# Tuning a helical minibinder against a bacterial oxidoreductase

The starting design is a 68-residue minibinder that rests its first two helices against a bacterial NAD(P)H-dependent oxidoreductase. The structures and binding outcomes here are all predictions, with no measurements behind them.

Target sequence: MIKIGVIAGSTRPGRRALDVANWVLDVAGMRGDAVFELVDIQEYKLPLLDEPVPPSMGQYTQPHTKVWSAKIAGFDGFVFVTPEYNHGTSGALKNAIDFLFKEWNDKAAGFVSYGSIGGARAVESLRLVMGELMVADVRAQVMLTLRDDWQEHAFKPREHHEQALDTLLDQVVAWSRALKTLRHDAEQPALADAPQLAPELAAEAPPPGRRVGSM

Starting binder: MTAIERKMLARMAGADPEERRKLRRRLMRYLQRRLRQDPGGNDPAERRRILARLAQLAIEDAEEAAAQ

Predicted starting complex, target first:
């Protein structure tokens, strides 16, 4: 079964990312072709990047990095939920991405963004990052505008957003499945599997987020 | 019938008209996806069941719209 992380990509107080991510999970729960799990980066308490060796070397020293690495390694693909802050993605999301390298490789991703013009510029900045990380980002995306898609602080996505999200999820699941076969064919099974945390680190990891699509 | 389909029908039964229409559209997209994922029709009885369900959902959608 394909496993997709729905990453809530903001830690700002009052962030809209959780409502949007939960909407993604509501729609994804009606699929049956993948398991989707909420990954709230705030729960991982990542400081500004503090690994002394480049992430591409895979030699993480910090407990928070190892916990984060194990979580991301377990996914076959991602849906990034991002605000647009100052024409880019959130600093918190970029920082979380920067902690790791190989855990992103040869996986699919799609974007759900929000902002005054739907978060379009934040997504474009992330597509450049995906290229460096060897992530296959799908063409479909969902853009939510603060003026039209929130009413009196309540998130109100419309039918065309639901259709766009279904298209996005179709592409992410299909590409995640294809890239999973690539990882399996090119790597030993142990390298294709999520690394196991030492028991003391597993006890300190955040509990798994909301999961849908498992039956 | 799949567990997902059964769950969606149950949720629709308890929903107000706006939520019901939304859930109906989600269920229709789910069933259409199942047809696309079996293009060879490897289970003809299930294919016929899905097509019949889609037709019934379309009728219900039209009847509910007319009642409003």
């Amino acid at each position: 079964m394909i496993k997709i992380g729905v990453i809530a990509g903001s830690t700002r107080p009052g962030r809209r990312a959780l409502d949007v991510a939960n909407w993604v999970l509501d729609v994804a729960g009606m699929r049956g072709d993948a398991v989707f799990e909420l990954v709230d980066i705030q729960e991982y308490k990542l400081p500004l990047l503090d690994e002394p060796v480049p992430p591409s070397m895979g030699q993480y020293t910090q407990p928070h990095t190892k916990v984060w690495s194990a979580k991301i390694a377990g996914f076959d693909g991602f849906v990034f939920v991002t605000p647009e802050y100052n024409h880019g993605t959130s600093g918190a999301l970029k920082n979380a991405i920067d902690f790791l390298f190989k855990e992103w490789n040869d996986k699919a991703a799609g974007f759900v963004s929000y902002g005054s013009i739907g978060g379009a510029r934040a997504v474009e900045s992330l597509r450049l990052v995906m290229g460096e990380l060897m992530v296959a980002d799908v063409r479909a995306q969902v853009m939510l505008t603060l003026r039209d898609d929130w009413q009196e602080h309540a998130f109100k996505p419309r039918e065309h957003h639901e259709q766009a999200l279904d298209t996005l999820l179709d592409q992410v699941v299909a590409w995640s499945r294809a890239l999973k076969t690539l990882r399996h064919d090119a790597e030993q099974p142990a390298l294709a599997d999520a690394p196991q945390l030492a028991p003391e680190l597993a006890a300190e990891a955040p509990p798994p987020g909301r999961r849908v699509g498992s039956m | 019938m799949t567990a997902i389909e059964r769950k969606m029908l149950a949720r629709m039964a308890g929903a107000d008209p706006e939520e019901r229409r939304k859930l109906r559209r989600r269920l229709m997209r789910y069933l259409q996806r199942r047809l696309r994922q079996d293009p060879g029709g490897n289970d003809p009885a299930e294919r016929r069941r899905i097509l019949a369900r889609l037709a019934q959902l379309a009728i219900e959608d039209a009847e509910e719209a007319a009642a409003q």

Binder residues Ile4, Met8 and Arg26 gather around target Met30, while binder Tyr30 and Arg33 lean on target Arg31. Along helix 2, Arg25 touches target Glu159, and Arg26, Arg29, Arg33 and Arg36 form salt bridges with an acidic strip of target Glu162, Asp166 and Asp170.

Every swap is in the binder, and each round is compared with the parent, the best design so far.

## Round 1: Leu9Arg, Met12Ser, Lys22Ile

In helix 1, Leu9 and Met12 have no stable target contact, while Lys22 in helix 2 grazes target Glu162. The variant is predicted to bind more tightly and becomes the parent.

The new side chains add no contacts. Binder Arg33 trades its salt bridges for a hydrogen bond to the backbone of target Met30, but that doesn't clearly explain the gain, and no single swap can be credited.

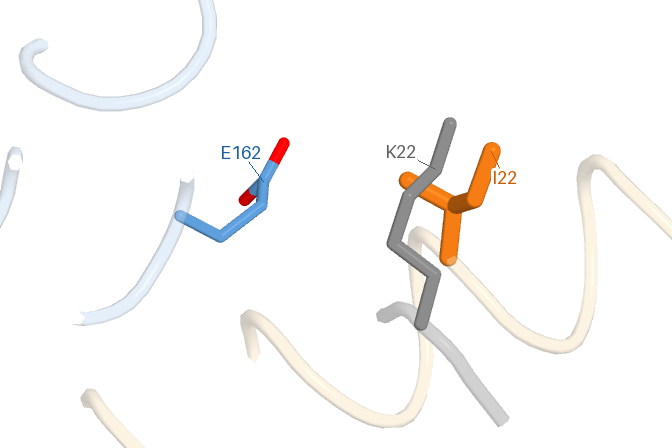
Lys22Ile beside target Glu162, with the old side chain gray, the new one orange and the target blue. Dashes in these pictures mark polar contacts in a single prediction; only those that persist from model to model count as bonds in the text.

## Round 2: Ala3Pro, Arg47Ile

Neither Ala3 in helix 1 nor Arg47 in helix 3 consistently touches the target. Predicted binding is essentially unchanged, so the parent stays.

Binder Pro3 brushes target Met215 and the pose shifts. Binder Lys7 and Arg11 pick up backbone hydrogen bonds while Ile4, Arg25 and Arg26 lose packing, perhaps an even trade.

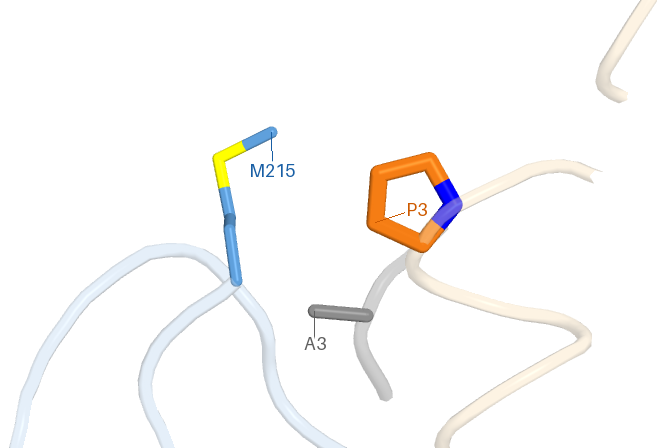
Ala3Pro near target Met215, with the old binder laid onto the new pose.

## Round 3: Arg11Val, Asn42Leu

Binder Arg11 sits in helix 1 and Asn42 in a loop, both without a regular target partner. This pair is predicted to bind far more weakly and is dropped.

No reliable pose emerges. Replacing polar side chains with greasy ones might disturb the binder itself, though the contacts offer no explanation.

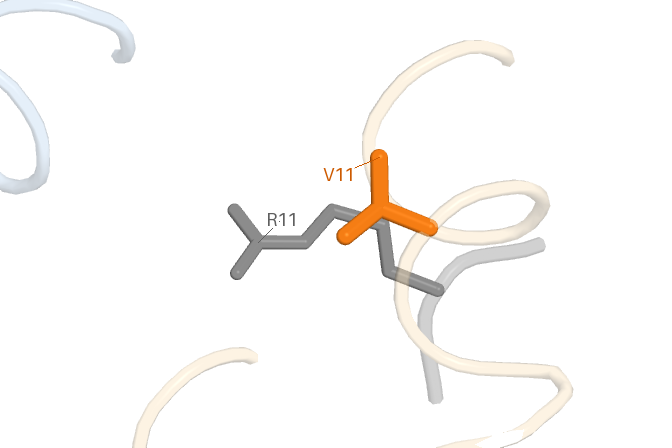
Arg11Val, with no target residue close enough to draw.

## Round 4: Ala10Ser, Asp43Ser

Serine replaces Ala10 in helix 1 and Asp43 in the binder's loop, neither of which holds on to the target. The prediction is weaker binding, and the parent stands.

The serines don't engage the target either. Serine favors helices less than alanine does, and a loop aspartate can stabilize a turn, so either swap could carry a structural cost.

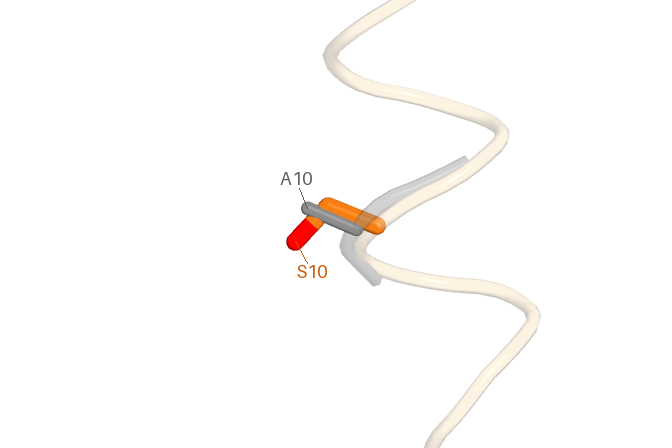
Ala10Ser, with no target residue within drawing range.

## Round 5: Lys7Leu, Met8Tyr

In helix 1, Lys7 has no lasting contact and Met8 lies against target Met30. Together, the swaps are predicted to bind more weakly, so neither is kept.

Both new side chains reach target Met30, but the binder adopts a different pose. The added hydrophobic contact may come at the expense of the overall fit.

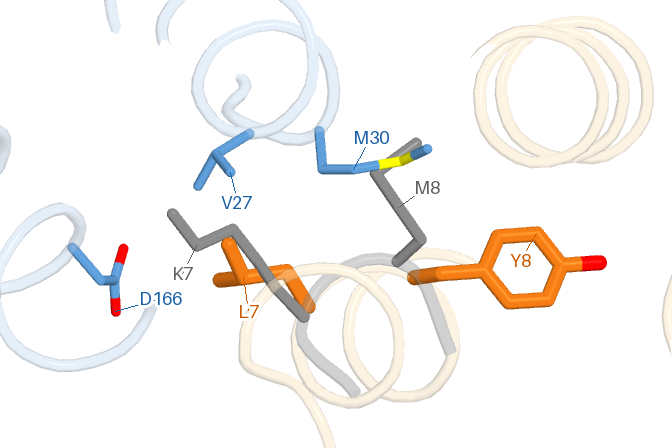
Lys7Leu and Met8Tyr with target Val27, Met30 and Asp166, the old binder laid onto the new pose.

## Round 6: Asp43Ser, Arg47Ile

This pairing removes two binder charges, neither with a steady target partner. The result is predicted to bind much more weakly and is discarded.

Its placement on the target is uncertain. Arg47Ile was tolerated in round 2, whereas both variants carrying Asp43Ser lose ground. That casts suspicion on the loop swap without isolating it.

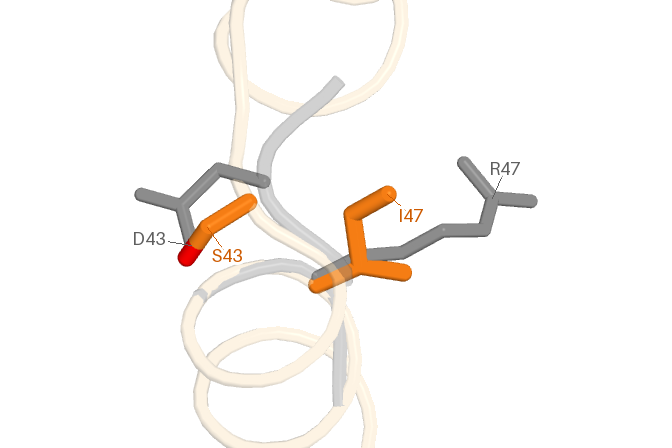
Arg47Ile and Asp43Ser laid onto the earlier pose, with no target residue close enough to draw.

## Round 7: Arg11Val, Leu27Phe, Asn42Leu

The round 3 pair returns with a swap at binder Leu27, which rests on target Met30 from helix 2. Predicted binding is far weaker, leaving the parent in place.

Again there is no dependable pose. Since the other two swaps did this without Leu27Phe, we learn little about the phenylalanine.

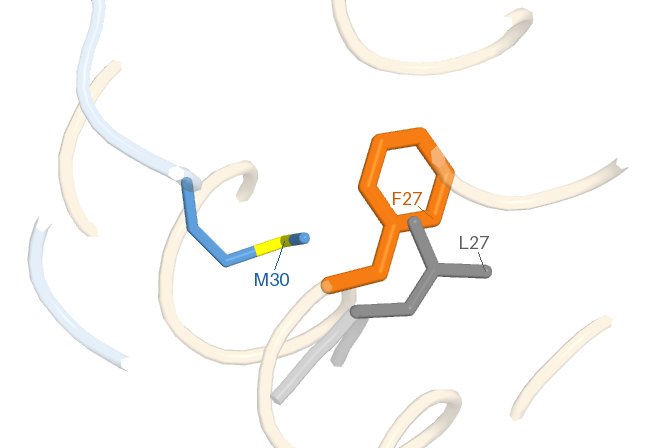
Leu27Phe beside target Met30.

## Round 8: Met8Gly, Arg33Tyr

Binder Met8 packs against target Met30. Binder Arg33 hydrogen-bonds to that residue's backbone and lies along target Arg31 despite their like charges. The variant is predicted to bind far more weakly and is set aside.

It cannot be placed with confidence. Glycine removes a packing side chain and tends to loosen helices, while tyrosine removes a positive charge near the acidic strip. Either could be responsible.

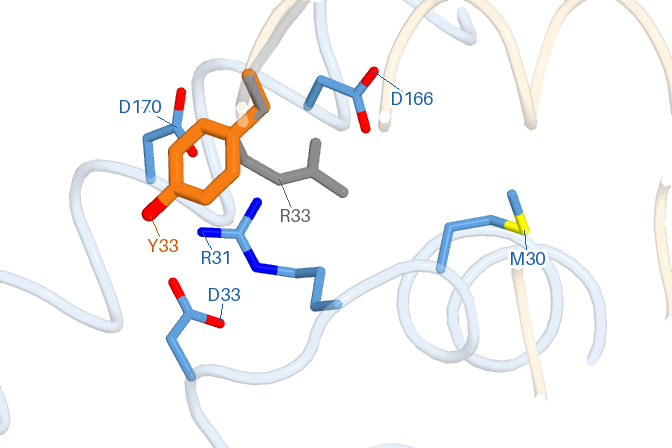
Arg33Tyr laid onto the earlier pose, near target Met30, Arg31, Asp166 and Asp170.

## Round 9: Thr2Asp, Leu27Phe

Binder Thr2 precedes helix 1 and has no stable target contact, while Leu27 sits against target Met30. Tighter binding is predicted, making this the new parent.

Binder Asp2 finds no partner, and Phe27 only skims target Met30. However, binder Lys7 now reaches target Met30 and the Gly29 backbone, and binder Arg26 shifts packing from target Glu162 to Asp26. Binder Tyr30 and Arg33 lose contacts with target Met30. The benefit may be indirect, through repacking or through aspartate stabilizing the helix's N-terminus.

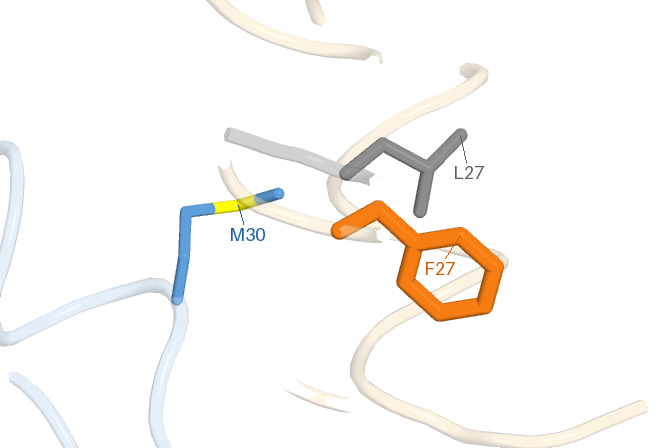
Leu27Phe next to target Met30.

## Round 10: Ile4Arg, Arg11His, Arg33Trp

In this parent, Ile4 contacts target Met30, Arg11 grazes target Asp26, and Arg33 again bridges target Asp166 and Asp170. The triple swap is predicted to bind much more weakly and goes no further.

No convincing pose is found. Plausible costs include putting a charge into a hydrophobic contact and losing salt bridges that tryptophan cannot make.

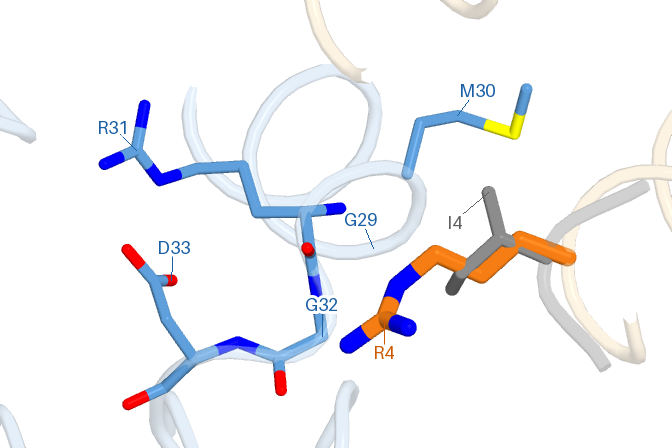
Ile4Arg laid onto the earlier pose, beside target Gly29 through Asp33.

## Round 11: Ile4Trp, Arg26Thr, Tyr30Trp

Binder Ile4 touches target Met30, and binder Tyr30 touches target Arg31. Binder Arg26 stretches across target Asp26, Val27 and Met30 and pairs with Glu162. Predicted affinity falls sharply, so the parent is retained.

The binding mode is unresolved. Threonine has neither arginine's reach nor its charge, and the tryptophans may crowd the interface.

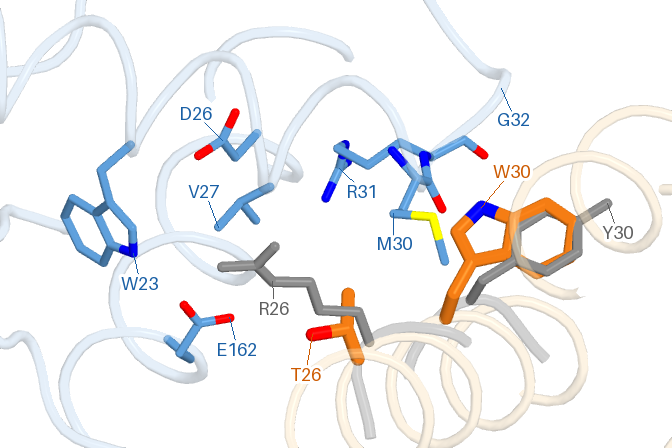
Arg26Thr and Tyr30Trp laid onto the earlier pose, near target Asp26, Val27, Met30, Arg31 and Glu162.

## Round 12: Lys7Leu, Gln56Glu

Binder Lys7 lies on target Met30 and hydrogen-bonds to the target's Gly29 backbone, while Gln56 in helix 3 has no regular contact. This variant is predicted to bind more tightly and takes over as parent.

Binder Leu7 gives up the hydrogen bond but keeps the packing, and Glu56 gains no partner. Leucine suits a methionine neighbor, yet it also appeared in round 5's weaker variant, so any benefit probably depends on context.

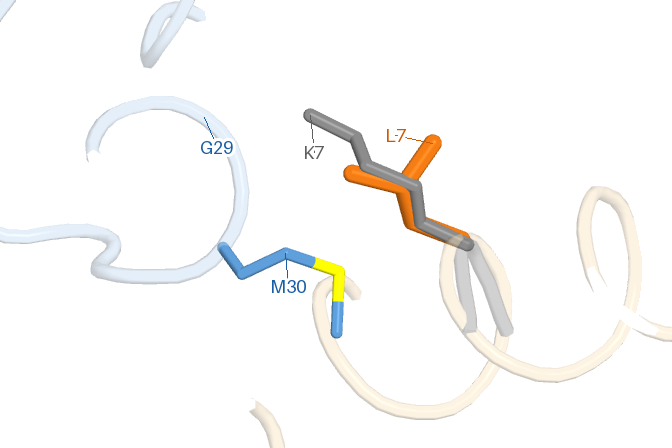
Lys7Leu beside target Gly29 and Met30.

## Round 13: Arg29Val, Arg33Lys, Arg36Glu

Between them, these helix 2 arginines form salt bridges with target Glu159, Glu162, Asp166 and Asp170. With all three replaced, the design is predicted to bind far more weakly and is rejected.

No trustworthy pose remains, and charge mismatch is the likely reason. Lysine stays positive, but valine cannot pair with an acid, and glutamate would repel target Asp170.

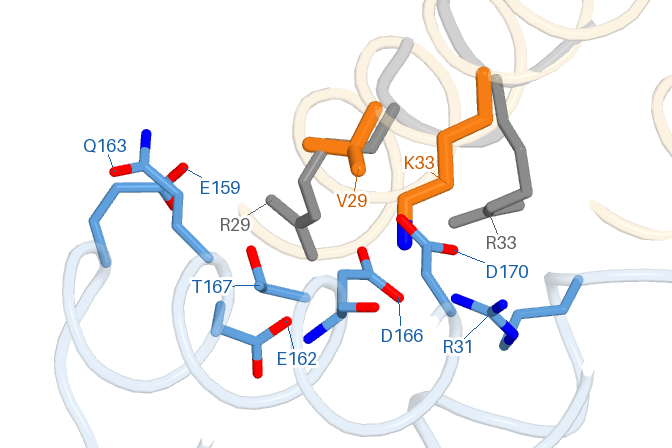
Arg33Lys and Arg29Val laid onto the earlier pose, facing target Arg31, Glu159, Glu162, Asp166 and Asp170.

## Round 14: Arg11Met, Ile22Lys

Binder Arg11 sits near the like charge of target Arg210, and binder Ile22 lightly touches target Glu162. Much weaker binding is predicted, and both swaps are dropped.

Neither new residue makes a lasting contact, so the restored lysine gains no salt bridge. The contacts don't explain a loss this large. Every variant replacing binder Arg11 has fared badly, though always alongside other swaps.

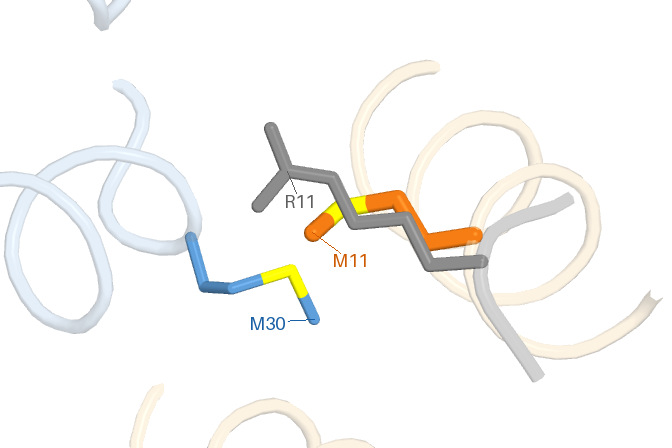
Arg11Met with target Met30.

## Round 15: Met8Tyr, Ala58Ser

Binder Met8 rests on target Met30, while Ala58 in helix 3 has no steady partner. The pair is predicted to bind more tightly and is carried forward.

Binder Tyr8 keeps the contact with target Met30, and Ser58 adds none. Aromatic rings often pack well against methionine, but Leu7 and Tyr8 together lost ground in round 5. The differences at binder positions 2, 27, 56 and 58 presumably account for the reversal.

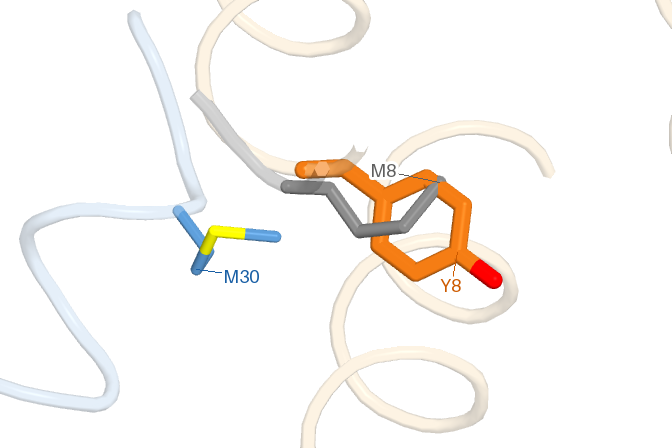
Met8Tyr against target Met30.

## What this target wants

The best design comes from round 15. It has a confidently modelled interface and is predicted to bind far more tightly than the start. It carries Thr2Asp, Lys7Leu, Met8Tyr, Leu9Arg, Met12Ser, Lys22Ile, Leu27Phe, Gln56Glu and Ala58Ser.

Final binder: MDAIERLYRARSAGADPEERRILRRRFMRYLQRRLRQDPGGNDPAERRRILARLAELSIEDAEEAAAQ

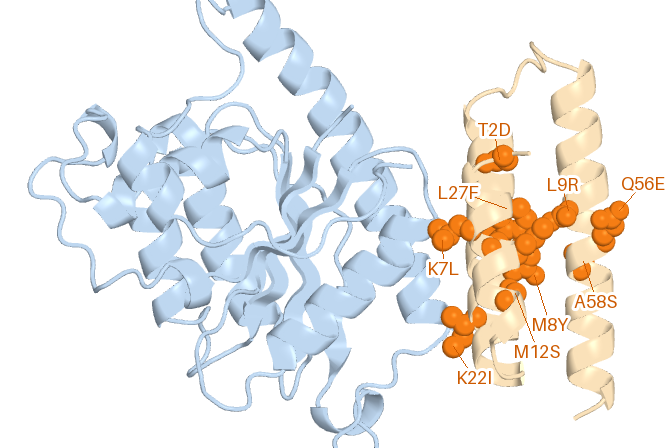
The final complex, with the target pale blue, the binder pale orange and side chains changed from the start as orange spheres.

The predictions favor hydrophobic or aromatic side chains around target Met30, supplied here by binder Ile4, Leu7 and Tyr8, with binder Tyr30 against target Arg31. They also favor keeping long, positive side chains at binder positions 26, 29, 33 and 36, where arginines meet the acidic strip from target Glu159 to Asp170.

They disfavor variants that strip those arginines, put charge or great bulk at binder position 4, or put glycine at position 8. Binder Arg11 and Asp43 also look worth keeping despite their sparse contacts. Because the swaps came in groups, these preferences are best rechecked in each new parent.